# Minibinder mutations against adenosylcobinamide kinase

Target, adenosylcobinamide kinase from Eubacteriales: MKLIVGGMAQGKTAYLQKMAPRAVQNMADGRKWDWTSGEKPAAISHLEELIRRLLAEQEEPIAWLERYVKGSPKTVFLCTEVGNGIVPMKREERDWRETVGRACCMLAKQAHCVVRVSCGIGIVIKGEWQ

Starting binder: SIEEFVEEIKSFGFDKDEEYEALIEKLANVLASASEDVQKAVFEIFDENEDEARDDFEYYKKRMSPEEYKAAVAEYLENLIALVEKLMQ

Modelled complex:
């Protein structure tokens, strides 16, 4: 599987459109995708928000993602980089940011390719785009 | 044009802030000192990313603290400035 990271508005989907347009045609939005539907999208955008929704449903996001990747090893995840050194006042926001960071670390260890995107331009930080 | 590009960035609905206005002015000035080819390349990159960027700023404005949102807007503008400067080299 592949992992694409970058700050908000940095063009992660525009990058994926250039690299794998068919993946964008079969992409689920992590903000609203029904993960119980049985669908296996080629890409999942806004992974940080899927994690928020998993936490809200009392799922364990790291374990959930480990199982998901095992069953769908070709998935491309697009994740907004959250956590810029500012500590949120709300406990739920802190827990969410910590979980996103841990999920991205776990996914980066398993990924064949990790790309960081800025202004729609990617820098491959692990592996190769294959 | 540079004026149209600046107006499009302002249409993202950023709250008024002296830092954003300074960064937008810097971006316009760096673009004005760049060749027409560099300006065109930056506009094309901006256009390719524009809908995604607008969606992200609208979504997160309601969900981030004002400090985090401000930092993200500044990073977006700084990355555009850096792109222009890199293409001028």
């Amino acid at each position: 599987m592949k992992l694409i990271v970058g700050g908000m508005a940095q063009g992660k989907t525009a990058y994926l459109q250039k690299m794998a347009p068919r993946a964008v045609q079969n992409m689920a939005d992590g903000r609203k995708w029904d993960w119980t539907s049985g669908e296996k999208p080629a890409a999942i955008s806004h992974l940080e928000e899927l994690i928020r929704r998993l936490l809200a449903e009392q799922e364990e996001p790291i374990a959930w993602l480990e199982r998901y990747v095992k069953g769908s090893p070709k998935t491309v995840f697009l994740c907004t980089e959250v956590g810029n050194g500012i500590v949120p006042m709300k406990r739920e926001e802190r827990d969410w940011r910590e979980t996103v960071g841990r999920a991205c670390c776990m996914l980066a260890k398993q990924a064949h390719c990790v790309v960081r995107v800025s202004c729609g331009i990617g820098i491959v930080i692990k592996g190769e785009w294959q | 044009s540079i004026e149209e590009f600046v107006e499009e960035i302002k249409s993202f609905g950023f709250d008024k802030d002296e830092e954003y206005e300074a960064l937008i002015e810097k971006l316009a000035n760096v673009l004005a000192s760049a060749s027409e080819d560099v300006q065109k390349a930056v506009f094309e990159i901006f256009d390719e990313n524009e809908d995604e960027a607008r969606d992200d700023f609208e979504y997160y404005k309601k969900r981030m603290s004002p400090e985090e949102y401000k930092a993200a807007v500044a990073e977006y503008l700084e990355n555009l400035i850096a792109l222009v400067e890199k293409l001028m080299q």

All structures and outcomes described here were predicted by a model, and none was measured experimentally.

## A to G at position 53, E to F at position 75

In the starting design, the first incumbent, binder A53 rested against target A9, and binder E75 grazed target Q10 and R116. Predicted affinity fell sharply, and the variant was dropped. G53 scarcely reached A9, and hydrogen bonds to target C119 and S118 disappeared. Glycine may have loosened both packing and helix, though its effect was not isolated.

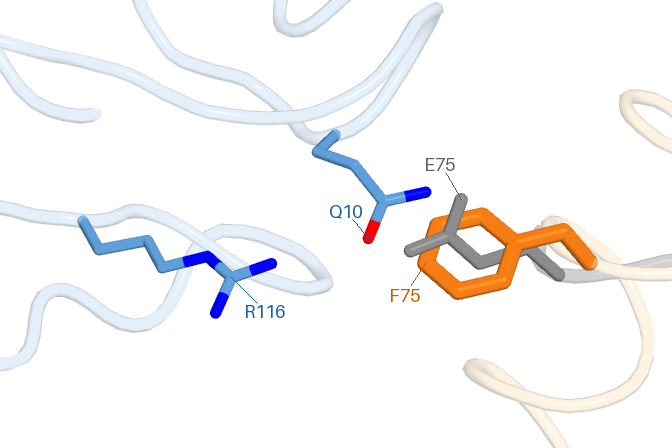
E to F at position 75 near target Q10 and R116, with the old side chain gray, the new orange and target residues blue. In every panel, a dashed line is a polar contact in that particular model; a bond that most other predictions lack is treated as absent in the text.

## E to M at position 52, A to Q at position 53, E to P at position 68

Binder E52 hydrogen-bonded to the target backbone at K12, T13 and A14, A53 met target A9, and E68 paired with target R97. The variant was far less likely to bind, by the model, and was rejected. No reliable placement emerged. Lost hydrogen bonds, crowding at position 53 or a helix-breaking proline could each have contributed.

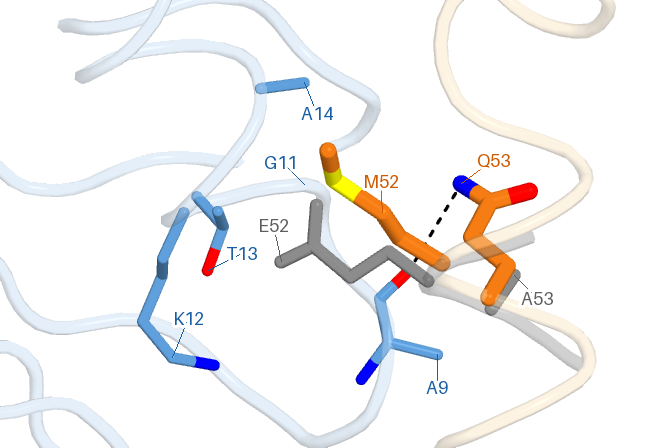
E to M at position 52 and A to Q at position 53, with target A9 and G11 through A14.

## E to D at position 48, D to S at position 56, E to I at position 68

Binder E48 and E68 formed salt bridges with target K18 and R97, respectively, while D56 hydrogen-bonded to target H46 and the A9 backbone. The mutations were computed to be strongly unfavorable and were discarded. All those bonds vanished. Binder I68 lay against target G83, I86 and P88, but nonpolar packing apparently could not repay the polar losses.

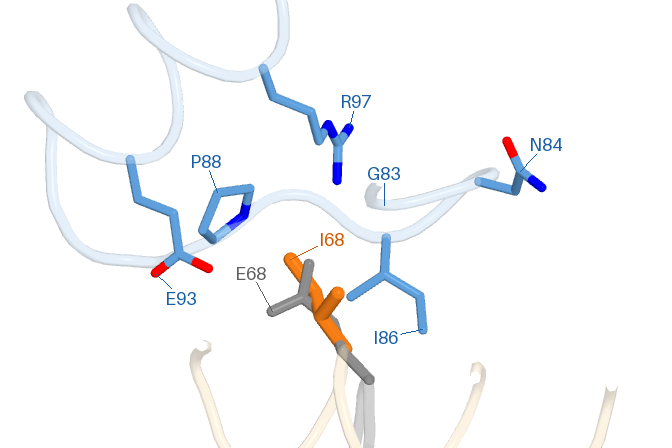
E to I at position 68, with target G83, I86, P88 and R97.

## E to N at position 48, D to S at position 56, Y to W at position 59

Binder E48 paired with target K18, D56 bonded to target A9 and H46, and Y59 hydrogen-bonded to target E49. A much weaker binder was expected, so the incumbent stayed. S56 and W59 retained some packing, but all three positions lost their polar bonds. Serine was probably too short, and tryptophan lacked tyrosine's hydroxyl.

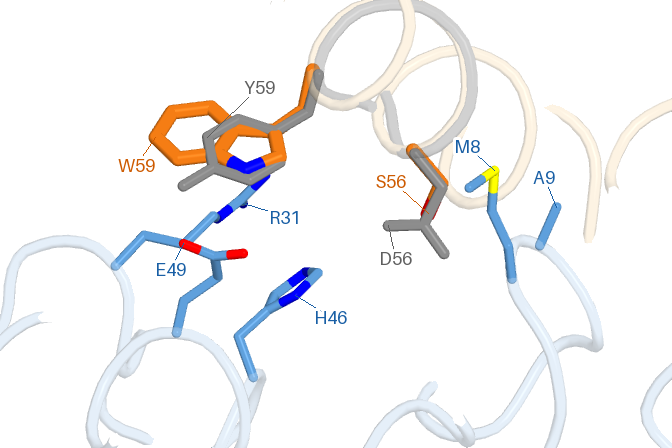
D to S at position 56 and Y to W at position 59, with target A9, R31, H46 and E49.

## E to P at position 36, N to T at position 49

Binder E36 had no persistent target contact, while N49 hydrogen-bonded to the backbone of target C119. Predicted affinity was essentially unchanged, and the variant was not adopted. P36 stayed off the interface, and T49 settled against target G11, suggesting that the original hydrogen bond was replaceable.

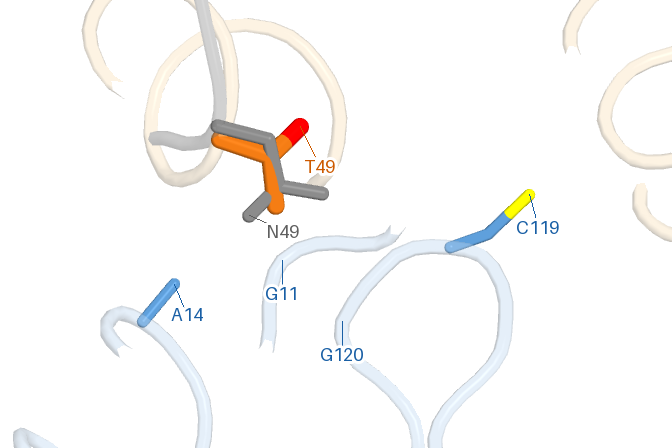
N to T at position 49, with target G11 and C119.

## E to D at position 52, E to R at position 68

Binder E52 engaged the target backbone from K12 to A14, and E68 met target I86 and R97. Predicted affinity dropped steeply, and neither mutation was kept. D52 bonded only to A14, suggesting that the shorter acid lacked reach. R68 lost the salt bridge and brought a like charge near R97, another plausible cost.

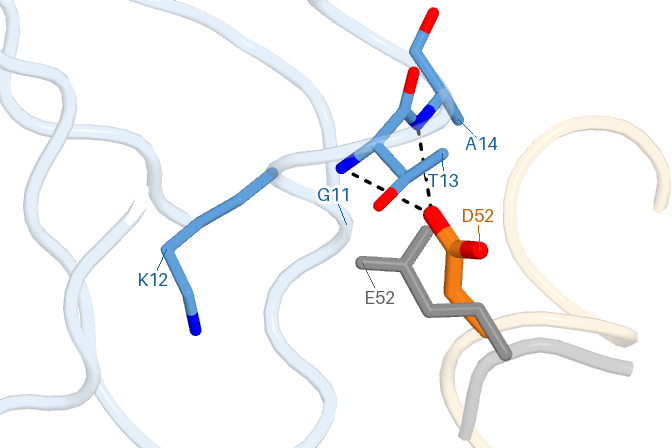
E to D at position 52, with target G11 through A14.

## D to N at position 55, D to E at position 56

Binder D55 formed a salt bridge with target R31, while D56 touched target M8 and bonded to A9 and H46. The model rated the variant less likely to bind, and it was set aside. Neutral N55 disengaged, and E56 kept the A9 bond but merely rested against H46. Binder Y59 also lost target E49. Both charge and length may have mattered.

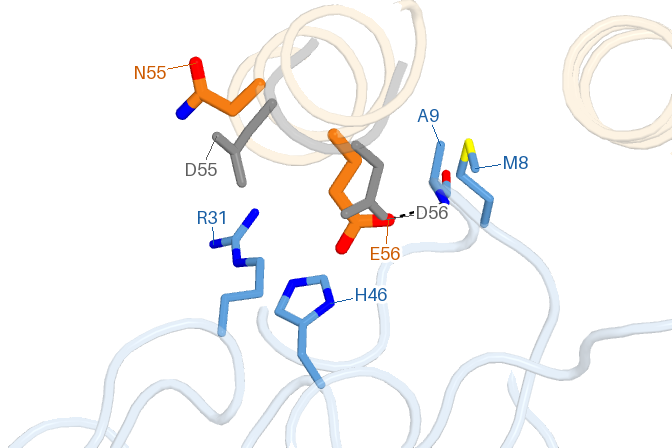
D to N at position 55 and D to E at position 56, with target A9, R31 and H46.

## R to H at position 63, A to Y at position 72, Y to G at position 76

Binder R63 made no consistent contact, whereas A72 and Y76 covered target M8 and A9, respectively. This combination was computed to be highly unfavorable and went no further. The model could not place it reliably. Tyrosine may have overfilled alanine's space, while glycine removed a ring and possibly destabilized helix 4.

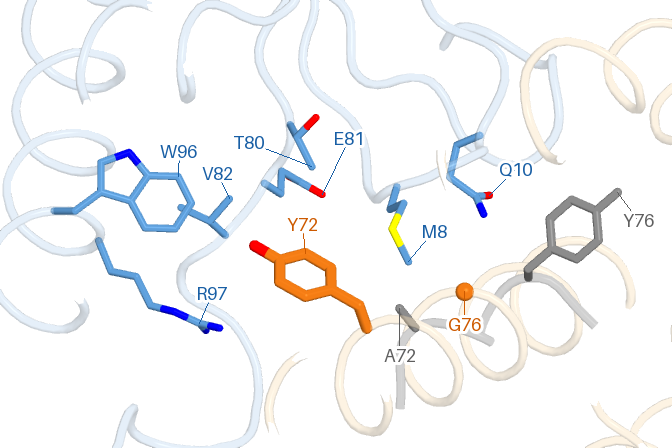
A to Y at position 72 and Y to G at position 76, with target M8, Q10 and V82.

## N to T at position 49, M to L at position 64, L to Y at position 80

Binder N49 and L80 both contacted target C119, and M64 lay against target M8. Predicted affinity rose, and this variant became the incumbent. T49 met target G11, L64 and Y80 kept their predecessors' partners, and binder E75 gained a hydrogen bond to target N84. Since T49 had appeared in a neutral variant, L64 or Y80 may have fitted better, but neither was isolated.

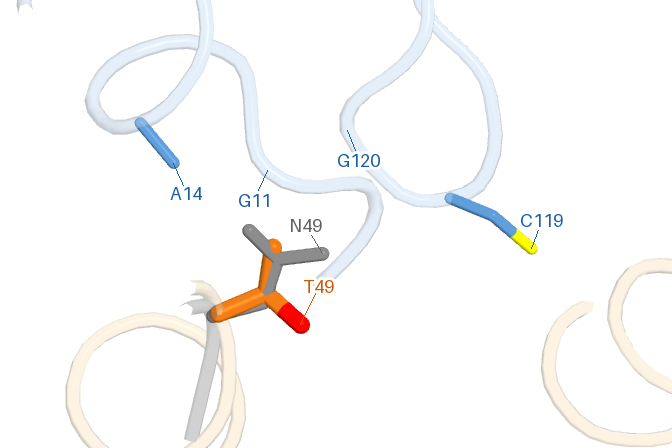
N to T at position 49, with target G11, A14 and C119.

## I to F at position 45, Y to F at position 59, L to S at position 64

Binder I45 touched target C119, Y59 bonded to target E49, and L64 touched target M8. By the model, binding became much less likely, so the incumbent stood. F45 additionally reached target G120, but F59 lost the hydrogen bond and S64 lost contact. The missing hydroxyl, the lost loop packing or both were probably responsible.

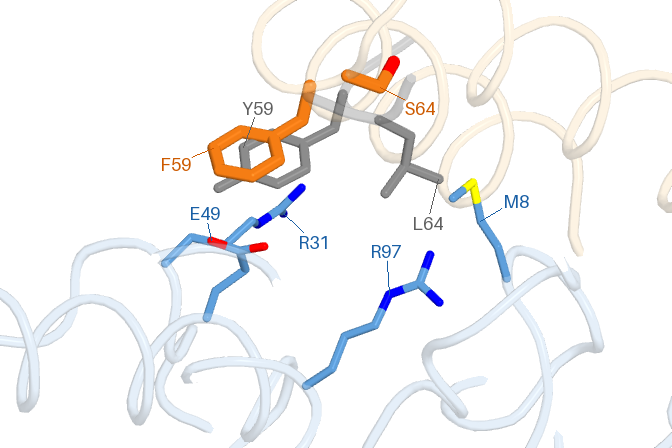
Y to F at position 59 and L to S at position 64, with target M8, R31 and E49.

## Y to M at position 59, E to D at position 67

Binder Y59 lay across target R31 and E49, and E67 touched target I86. The pair was discarded after a large fall in predicted affinity. M59 preserved the packing without the E49 hydrogen bond, and D67 hardly reached I86. A new salt bridge from binder R63 to target E49 apparently could not compensate.

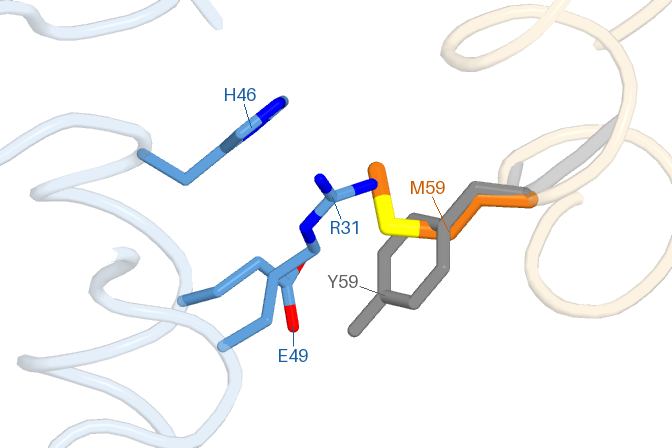
Y to M at position 59, with target R31, H46 and E49.

## D to L at position 56, Y to D at position 59, N to H at position 79

All three binder residues made hydrogen bonds: D56 to target A9 and H46, Y59 to target E49, and N79 to target Q10 and S118. Expected to be a far weaker binder, the variant was rejected. Its binding geometry was uncertain. Leucine's side chain could not hydrogen-bond, and D59 may have repelled E49.

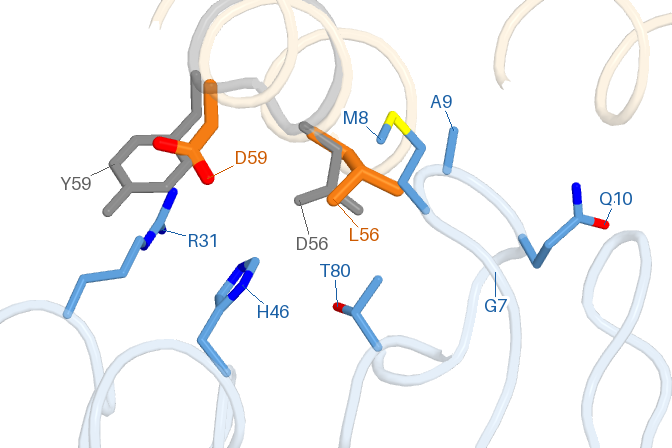
D to L at position 56 and Y to D at position 59, overlaid on the incumbent's pose, with target A9, R31 and H46.

## E to I at position 48, E to Y at position 52, L to M at position 83

Binder E48 paired with target K18, E52 held the target's K12 to A14 backbone, and L83 touched target C119. The computed effect was strongly unfavorable, and nothing carried forward. M83 additionally reached target I121, but the salt bridge and backbone bonds disappeared. Y52 only leaned on T13 and A14, a site that seemed to need a carboxylate.

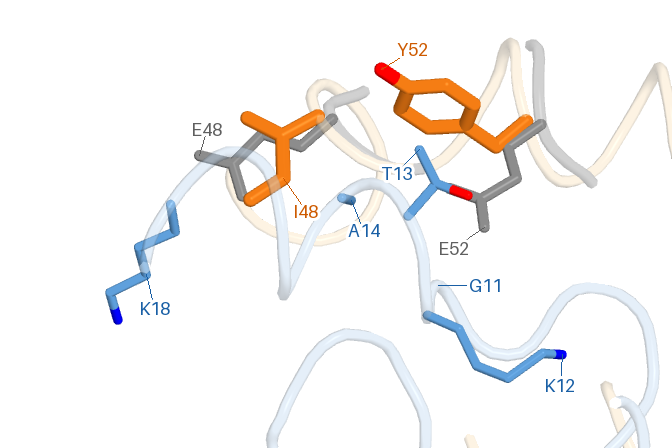
E to I at position 48 and E to Y at position 52, with target G11 through A14 and K18.

## I to T at position 45, A to T at position 71

Binder I45 rested on target C119, and A71 on target N84. The variant was about as likely to bind, by the model, and the incumbent remained. T45 hydrogen-bonded to the C119 backbone, and T71 touched target I86, apparently an even exchange of contacts.

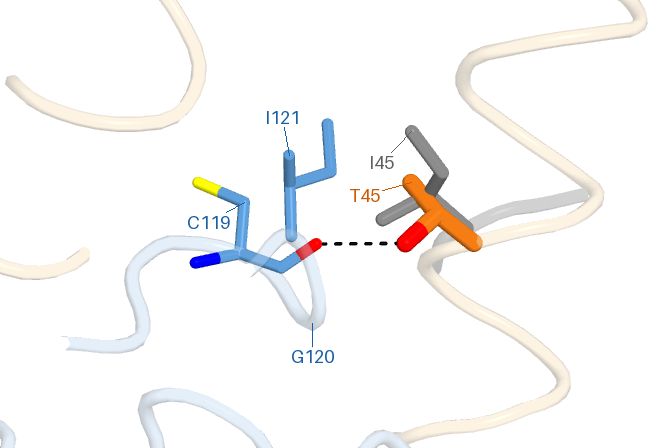
I to T at position 45, with target C119, G120 and I121.

## Y to A at position 59, E to Q at position 75

Binder Y59 and E75 hydrogen-bonded to target E49 and N84, respectively. Predicted affinity fell far below the incumbent's, ruling out the pair. A59 only brushed target R31, and Q75 made no lasting contact. Losing tyrosine's ring and hydroxyl was a likely cause, consistent with the earlier replacements, although Q75 may have contributed.

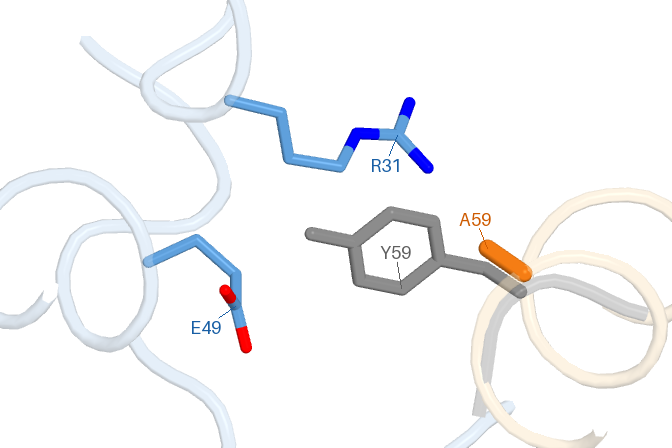
Y to A at position 59, with target R31 and E49.

## E to N at position 52, D to F at position 55, A to R at position 71

Binder E52 bonded to the target's K12 to A14 backbone, D55 paired with target R31, and A71 touched target N84. The model made binding far less likely, and the variant was dropped. No dependable complex was predicted. Removing both acids plausibly cost helix 3 important anchors.

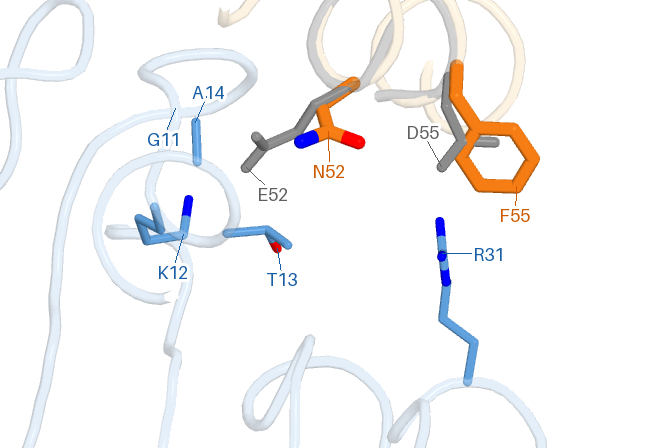
E to N at position 52 and D to F at position 55, with target G11 through A14 and R31.

## D to E at position 37, A to V at position 74

Neither binder D37 nor A74 consistently touched the target. The variant was expected to be a stronger binder and became the incumbent. E37 and V74 also stayed off the interface, so their contacts did not explain the gain. Elsewhere, binder L64 moved from target M8 to W96, and N79 lost its bond to target S118. Binder E75 traded target N84 for a salt bridge with target R116, despite nearing the target's acidic E81.

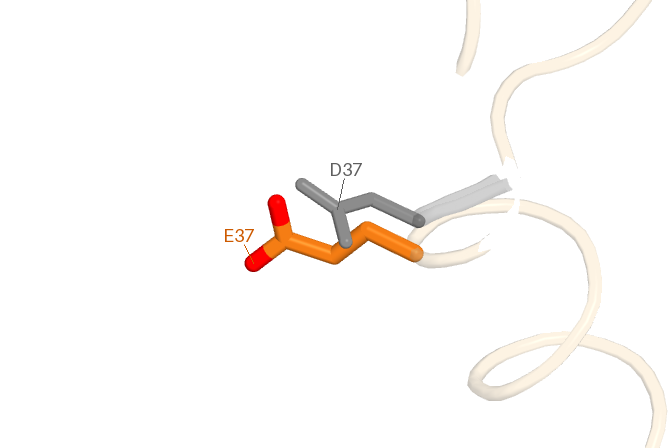
D to E at position 37, with no target residue close enough to draw.

## L to F at position 64, N to T at position 79, Y to F at position 80

Binder L64 touched target W96, N79 hydrogen-bonded to target Q10, and Y80 covered target C119. Predicted affinity fell, leaving the incumbent in place. F64 spread across target M8, V82 and W96, while T79 and F80 both met C119. The lost Q10 bond may have outweighed the broader packing, though the mutations were not separated.

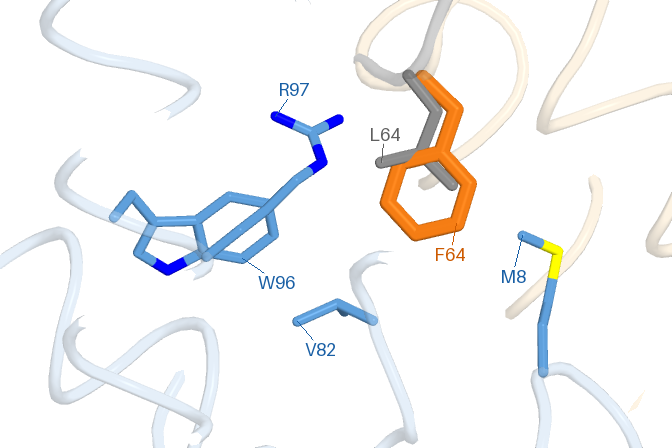
L to F at position 64, with target M8, V82 and W96.

## D to T at position 56, A to W at position 71, E to L at position 75

Binder D56 bonded to target A9 and H46, A71 grazed target N84 and I86, and E75 paired with target R116. The set was computed to be very unfavorable and was rejected. W71 gained a backbone hydrogen bond to N84, but T56 retained only packing and L75 lost the salt bridge. Removing the acids probably outweighed the new contact.

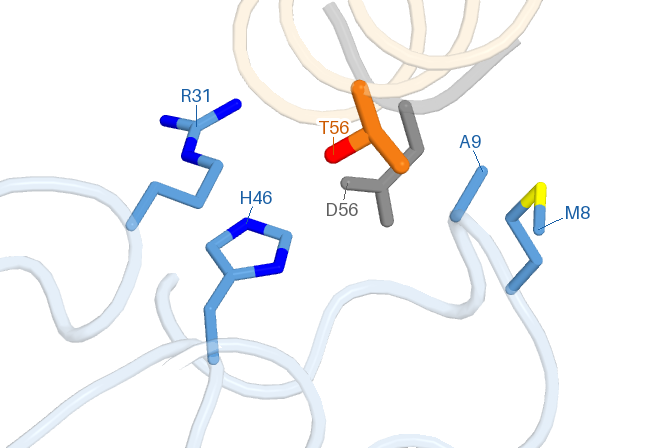
D to T at position 56, with target M8, A9 and H46.

## The final design and what the predictions favored

The best design was the last incumbent: SIEEFVEEIKSFGFDKDEEYEALIEKLANVLASASEEVQKAVFEIFDETEDEARDDFEYYKKRLSPEEYKAAVVEYLENYIALVEKLMQ

It carried E37, T49, L64, V74 and Y80, and was expected to be a far stronger binder than the start, with a confidently modelled interface.

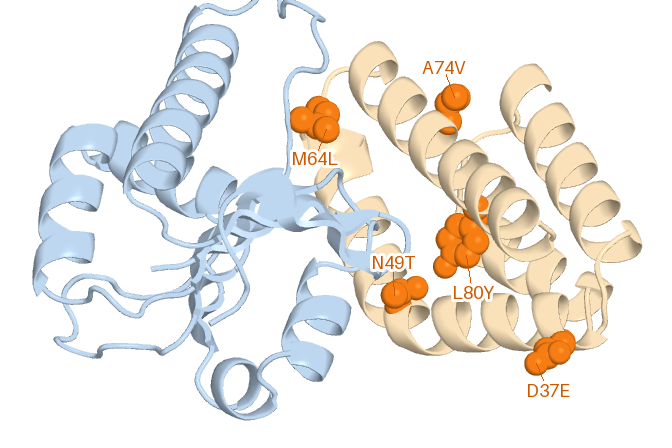
The final complex, with the target pale blue, the binder pale orange and side chains changed from the start as orange spheres.

The predictions favored precisely sized polar side chains on binder helix 3: glutamate at 52 for the target's K12 to A14 backbone, aspartate at 56 for target A9 and H46, and tyrosine at 59 for target R31 and E49. Every variant replacing one lost predicted affinity, even with a conservative substitute, although other mutations always came along.

Around these, the favored design kept acids at binder positions 48, 55, 68 and 75, facing target K18, R31, R97 and R116. Small A53 and A72 and aromatic F57, Y60 and Y76 enclosed target M8 and A9. Binder L64 supplied nonpolar packing, N79 bonded to target Q10, and I45, Y80 and L83 covered target C119.

Binder positions 45, 49 and 71 tolerated threonine and looked open to exploration. The predictions argued against trading polar anchors for extra nonpolar contact and, less directly, against glycine or proline at helical interface positions or bulky residues at 53 and 72.